# Reading a nanobody interface on a putative Hsp20

An aspartate in a short helix stands out at this site, next to strands rich in small and hydrophobic side chains. The target is a putative Hsp20 from Halobacteriales, and the binder is a nanobody. All structures and outcomes here are computed, and none is measured in an experiment.

Target: MSSSVGESVLKRVLDGVGRFAGRAQERRPLATDLLESDDAYLVVFDAPDASAGDVQVRFSERSVHVRIDRTREHREGFEMRFPGRGLSLDGSVTLPAEATVDPDTASASLTTEGTLEVELPKVEDPDDGPIRISTDEGETADDETAEDTSVETDEKTTDDVDEF

Starting nanobody: EVQLVESGGGLVQPGGSLRLSCVGSGRILIAYTIGWYRQAPGQEPEFLARINGLGYAKYADSVKGRFTISRDLAKSTVYLQMDYLKPEDTAVYYCNALDKRGGEEAWGQGTQVTVSS

Here is the predicted structure of the unmutated complex.
Amino acid sequence: MSSSVGESVLKRVLDGVGRFAGRAQERRPLATDLLESDDAYLVVFDAPDASAGDVQVRFSERSVHVRIDRTREHREGFEMRFPGRGLSLDGSVTLPAEATVDPDTASASLTTEGTLEVELPKVEDPDDGPIRISTDEGETADDETAEDTSVETDEKTTDDVDEF
Amino acid sequence: EVQLVESGGGLVQPGGSLRLSCVGSGRILIAYTIGWYRQAPGQEPEFLARINGLGYAKYADSVKGRFTISRDLAKSTVYLQMDYLKPEDTAVYYCNALDKRGGEEAWGQGTQVTVSS
């Protein structure tokens, strides 16, 4: 009886410490890199143990937002004692102030190495008039929840119609 | 490797609604831009809508306000909700997946939508 009660208390303590550790991980943003080429920005997020169904990616207000809602794999014959891995992870990266990207042309890829790559192509030369003399002066320049997956209904131009 | 299956087509009366589904294999909804097109007999294919891996959507003017593209990442499914249907919406509807990073492109088999009394 006392051994059975003591074991139950130990299980509850370990479970509690595990959940605390998991929540601590969930509060830290996912680690990220921001890279730039002549034609695009590339954002790389850590995405540990995530499948495509676990991941939501959104671009708004010059920022890439990522949410990962992962689950633990069931392990036949094993009992959870310390649930120390966070299950709801997120991160974001704000692009540099001078960045001009077209989110319609962006892409995302979840690698087998456990990273999420988001590529945002730069916008081609904006309408600056009929003739440009200097080519080097062409174009210039919620917090958000994972559930914010809103779809733009109208703003972008309709001139992307029939592109493919 | 990418495979797409459309469903949800059928016969509907003018003014009615229909929801098309495009189910994909693998990691399709993050890595690919999914689009909807339609083709009536004797016509060229027409772009309708697309949604990329970031959830950003674009629409053709001809359907803006009546059609809505959306997705369910857990089911690897993209939807086209079509409201206020007209006889001129009668066509075979196709979904398409394009991986702009690698240039890979896939098409579904098509689903017939017929709008008539």

Numbering runs sequentially along each chain, without an antibody scheme. Each step alters the running best, initially the starting nanobody.

## CDR1 beside the target strand

Step 1. Binder A31 only grazes target A108. In which direction does A to K at position 31 push predicted binding?

Prediction: Upward, making this the running best. The pose shifts, but lysine also just grazes A108, so its contacts leave the gain unexplained.

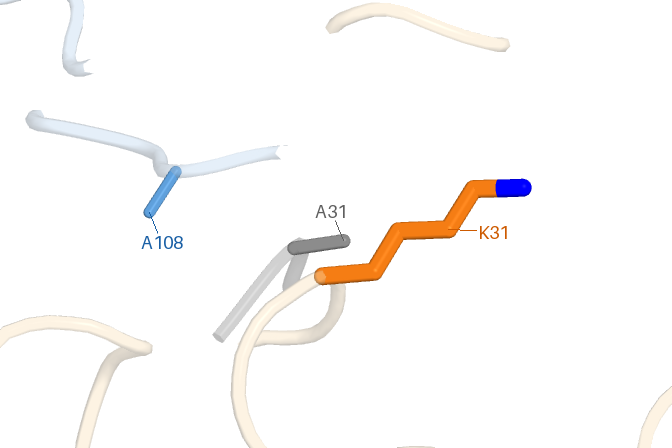
A to K at position 31 near target A108, with the old side chain gray, the new one orange and target residues blue. Only one of the repeated predictions is pictured each time, with dashes for its possible hydrogen bonds; only those that persist from model to model count as bonds in the text.

## Around the helix and CDR2

Step 2. Binder R50 forms a salt bridge with target D104, and binder N52 hydrogen-bonds to the backbone of target P103 and D104. Does predicted binding rise after R to K at position 50 plus N to K at position 52?

Prediction: No, it falls sharply. No reliable pose emerges, and this pair cannot show which substitution is responsible.

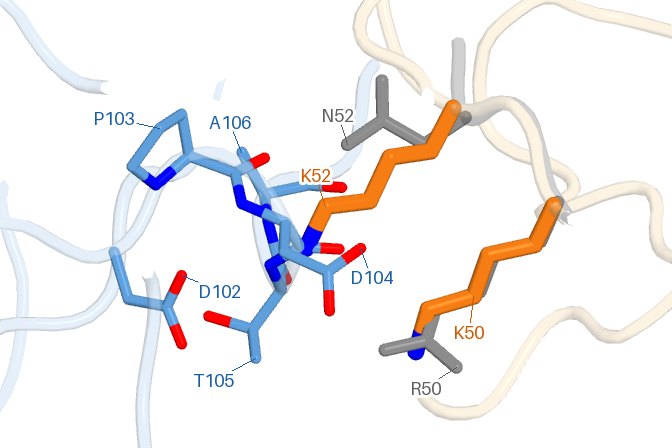
R to K at position 50 and N to K at position 52, overlaid on the earlier pose by target D102 through A106.

Step 3. Would I regret ordering N to L at position 52, where asparagine bonds to that same target backbone?

Prediction: Probably; modelled binding gets far worse, with no dependable pose. Leucine is similar in size, but its side chain cannot hydrogen-bond, a likely cause.

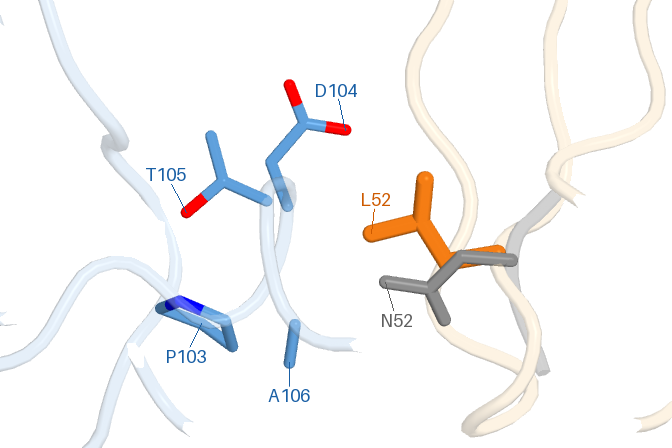
N to L at position 52, overlaid on the earlier pose by target P103 through A106.

Step 4. In CDR1, binder R27 now rests against target A52, while binder Y56 covers target P103 and D104. What happens to predicted binding with R to H at position 27 plus Y to L at position 56?

Prediction: It decreases greatly, and placement becomes uncertain. Aromatic rings sit well against proline, so losing tyrosine may matter, but neither substitution is isolated.

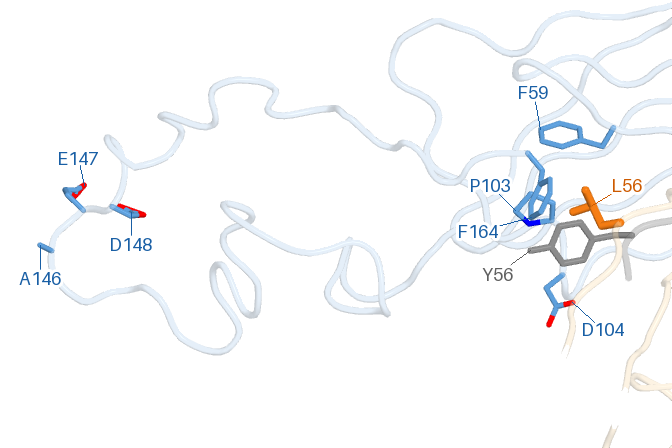
Y to L at position 56, with target residues including F59, P103 and D104.

Step 5. Binder N52 holds the target backbone at P103 and D104. How does N to K at position 52, alone, stack up against the running best?

Prediction: Far behind, without a trustworthy pose, so this substitution could account for step 2. Both lysine and leucine fare badly, suggesting a need for asparagine's compact amide.

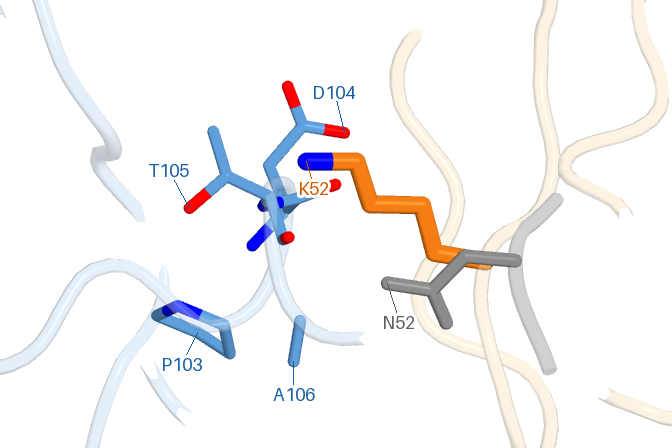
N to K at position 52, overlaid on the earlier pose by target P103 through A106.

Step 6. Binder G53 lightly brushes target V57. Which way does G to V at position 53 move predicted binding?

Prediction: Steeply downward, with no convincing pose. Branched valine may crowd the interface or prevent a backbone turn that glycine allows.

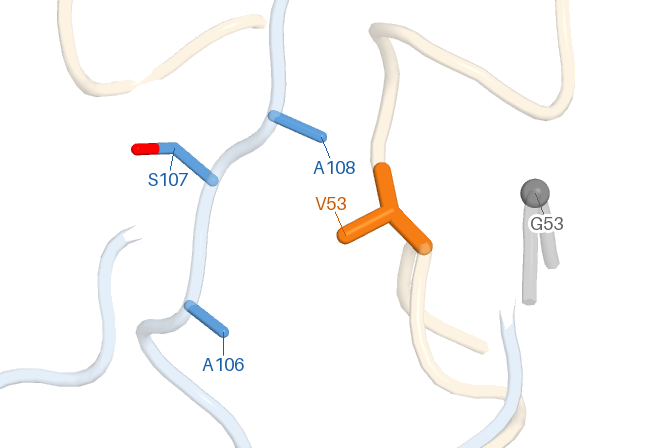
G to V at position 53, with target A106, S107 and A108.

## CDR1 and the hydrophobic patch

Step 7. Binder I30 packs against target V55, V57 and A108. Determine whether predicted binding rises after I to L at position 30.

Prediction: Yes, and this becomes the running best. In a shifted pose, leucine meets target A52 and A108, and the backbones of binder L30 and K31 both hydrogen-bond to A108. Binder R27 and N52 gain bonds to the target backbone at L110 and A106, respectively. R27 leaves target A52, and binder R101 leaves target S107 and E117. Moving the side-chain branch outward may let CDR1 settle against the strand.

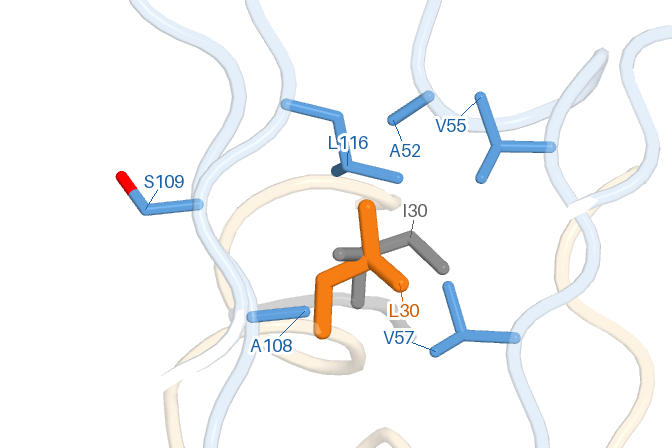
I to L at position 30, with target residues including A52, V55, V57 and A108.

Step 8. Binder R27 hydrogen-bonds to the backbone of target L110. Is R to W at position 27 an order I would regret?

Prediction: Probably; computed binding worsens. Tryptophan finds no lasting contact, the pose shifts, and both CDR1 backbone bonds to target A108 disappear. The bulky ring may unsettle the loop.

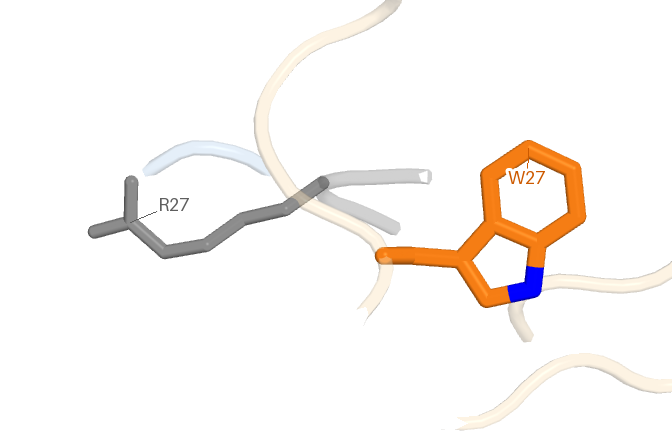
R to W at position 27, with the old binder overlaid on the new pose.

Step 9. Binder L30 touches target A52 and A108, bonding to the latter's backbone. What happens to predicted binding after L to M at position 30?

Prediction: It decreases. Methionine keeps those contacts and adds target V55, but the pose shifts: binder N52 loses target A106, and binder Y56 leaves target D104. A better reach locally may cost fit in CDR2.

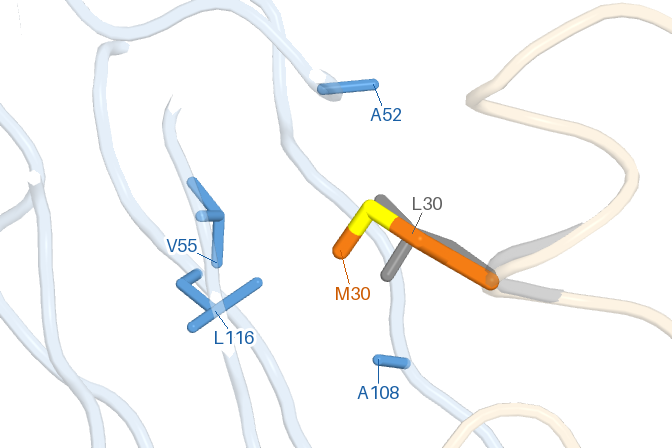
L to M at position 30, with target A52, V55, A108 and L116.

## CDR3, CDR1 and CDR2 along the strands

Step 10. Binder R101 in CDR3 forms salt bridges with target D39 and E119, also packing against E119. How does R to K at position 101 compare with the running best?

Prediction: Roughly level, so arginine stays. In a shifted pose, lysine retains only the E119 bridge, suggesting that one charge pair suffices.

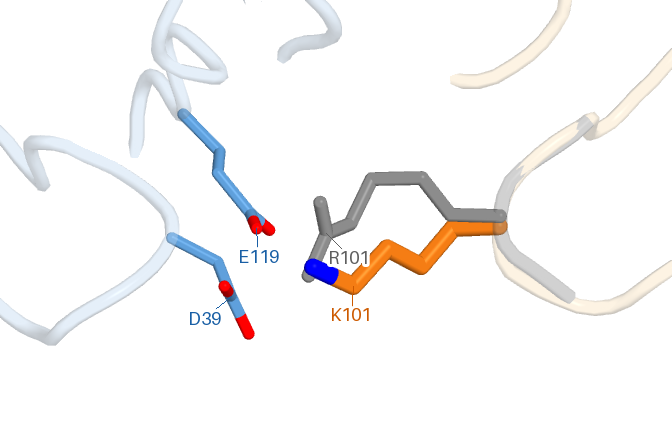
R to K at position 101, with target D39 and E119.

Step 11. Binder G26 just skims target A52. In which direction does G to K at position 26 push predicted binding?

Prediction: Downward. Lysine makes no stable contact, the pose moves, and binder R27 loses its bond to target L110. Glycine's flexibility may help shape the loop.

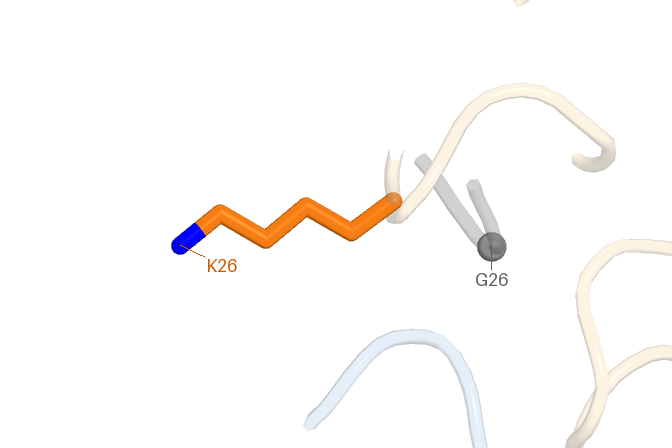
G to K at position 26, with the old binder overlaid on the new pose.

Step 12. Binder L30 contacts target A52 and A108, while binder D99 has no steady partner. Does predicted binding rise after L to M at position 30 plus D to N at position 99?

Prediction: No, it falls. Methionine adds target L110, and N99 stays unengaged. As the pose shifts, binder N52 packs against target D104 but again loses its A106 bond. Step 9 suggests methionine is enough to explain the decline.

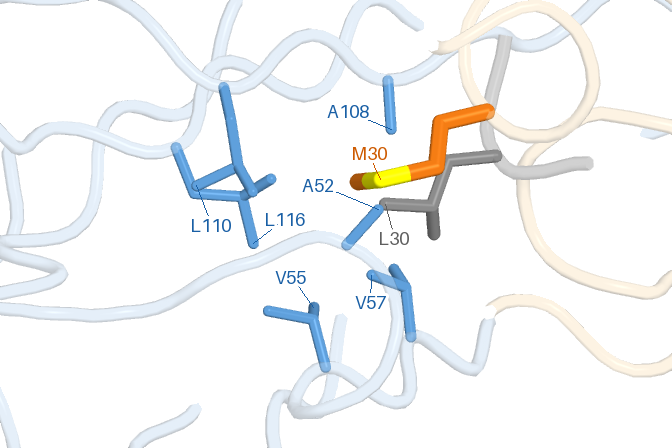
L to M at position 30, with target residues including A52, A108 and L110.

Step 13. Binder L54 nestles among target V57, A106, S107 and V118. Would I regret ordering L to F at position 54?

Prediction: Probably; expected binding is far worse, with no reliable placement. Phenylalanine is also hydrophobic, but its rigid ring may not fit this hollow.

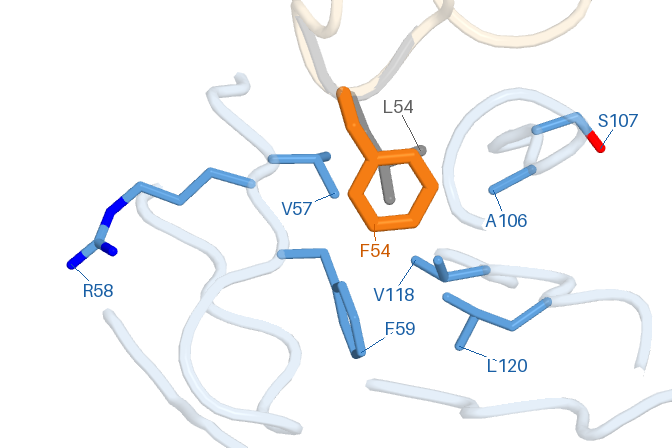
L to F at position 54, overlaid on the earlier pose by target residues including V57, A106, S107 and V118.

Step 14. Binder R101 pairs with target D39 and E119. What happens to predicted binding with R to Y at position 101?

Prediction: It decreases. Tyrosine holds no steady contact, although binder K100 picks up target E119 in the shifted pose. Since lysine is tolerated, position 101 probably needs positive charge.

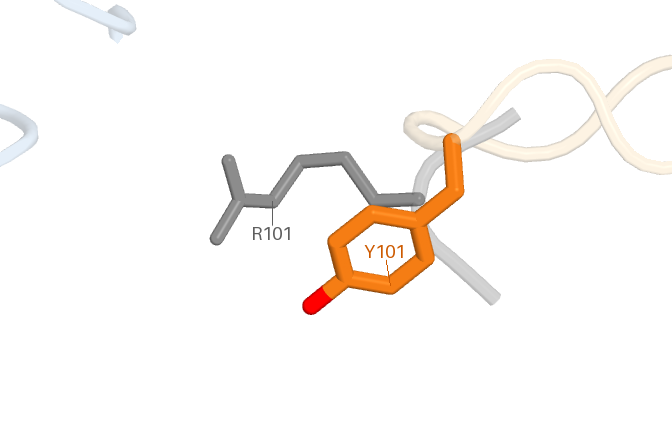
R to Y at position 101, with the old binder overlaid on the new pose.

Step 15. Binder G26 skims target A52, and binder L30 packs against target A52 and A108. How does G to I at position 26 plus L to Y at position 30 stack up against the running best?

Prediction: Far behind. The nanobody adopts a different pose, with isoleucine on target G53 and tyrosine on target A52, V57, A108 and L116, without position 30's backbone bond. Added bulk at either position could be responsible.

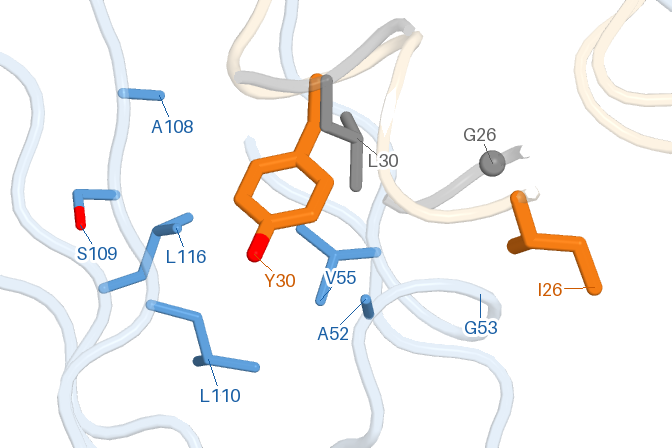
G to I at position 26 and L to Y at position 30, with target residues including A52, G53, A108 and L116.

Step 16. Neither binder I28 nor binder G55 contacts the target steadily. Which way does I to D at position 28 plus G to Q at position 55 move predicted binding?

Prediction: Upward, giving a new running best. Aspartate rests on target A52, and glutamine grazes target V57. The pose shifts, bringing binder L30 onto target S109 and L110, and binder K31 onto S109. Binder R27 and L30 lose their bonds to the target backbone, so neither bond appears essential. Broader CDR1 packing may explain the gain, but neither substitution can be credited alone.

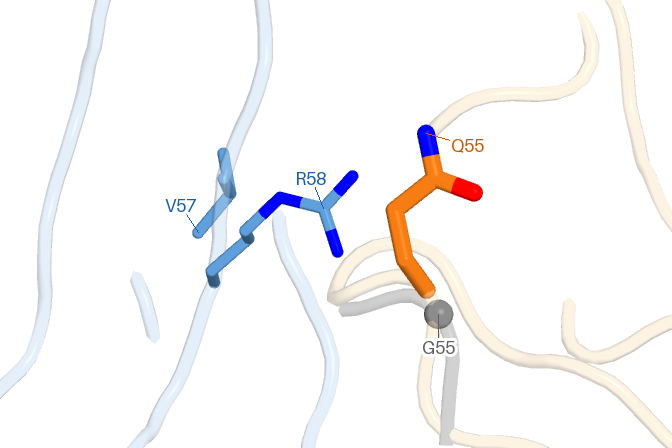
G to Q at position 55, with target V57 and R58.

## What this target wants

The best design overall carries the substitutions from steps 1, 7 and 16. It is predicted to bind far better than the start, with a confidently modelled interface.

Final nanobody: EVQLVESGGGLVQPGGSLRLSCVGSGRDLLKYTIGWYRQAPGQEPEFLARINGLQYAKYADSVKGRFTISRDLAKSTVYLQMDYLKPEDTAVYYCNALDKRGGEEAWGQGTQVTVSS

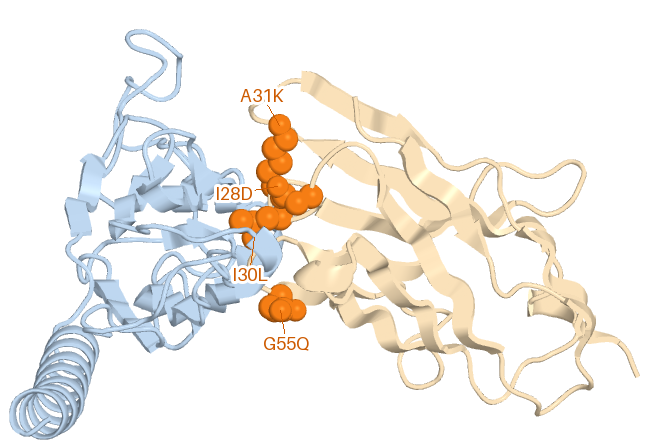
The final complex, with the target pale blue, the binder pale orange and side chains that differ from the start as orange spheres.

In CDR2, the predictions favor asparagine at binder position 52, bonding to the backbone of target P103, D104 and A106, glycine at 53, and leucine at 54 against target V57 and V118. Binder R50 and Y56 engage the helix around target D104, though neither is varied alone.

In CDR1, they favor leucine at 30, packing on target A52 and A108 through L110, and lysine at 31, whose backbone bonds to A108. Binder D28 and Q55 are supported only as a pair. In CDR3, they favor a positive side chain at 101, facing target E119 and, in the final design, E117.

The predictions argue most strongly against replacing binder N52 with leucine or lysine, or enlarging G53 or L54. They also disfavor lysine at 26, tryptophan at 27, methionine at 30 and tyrosine at 101.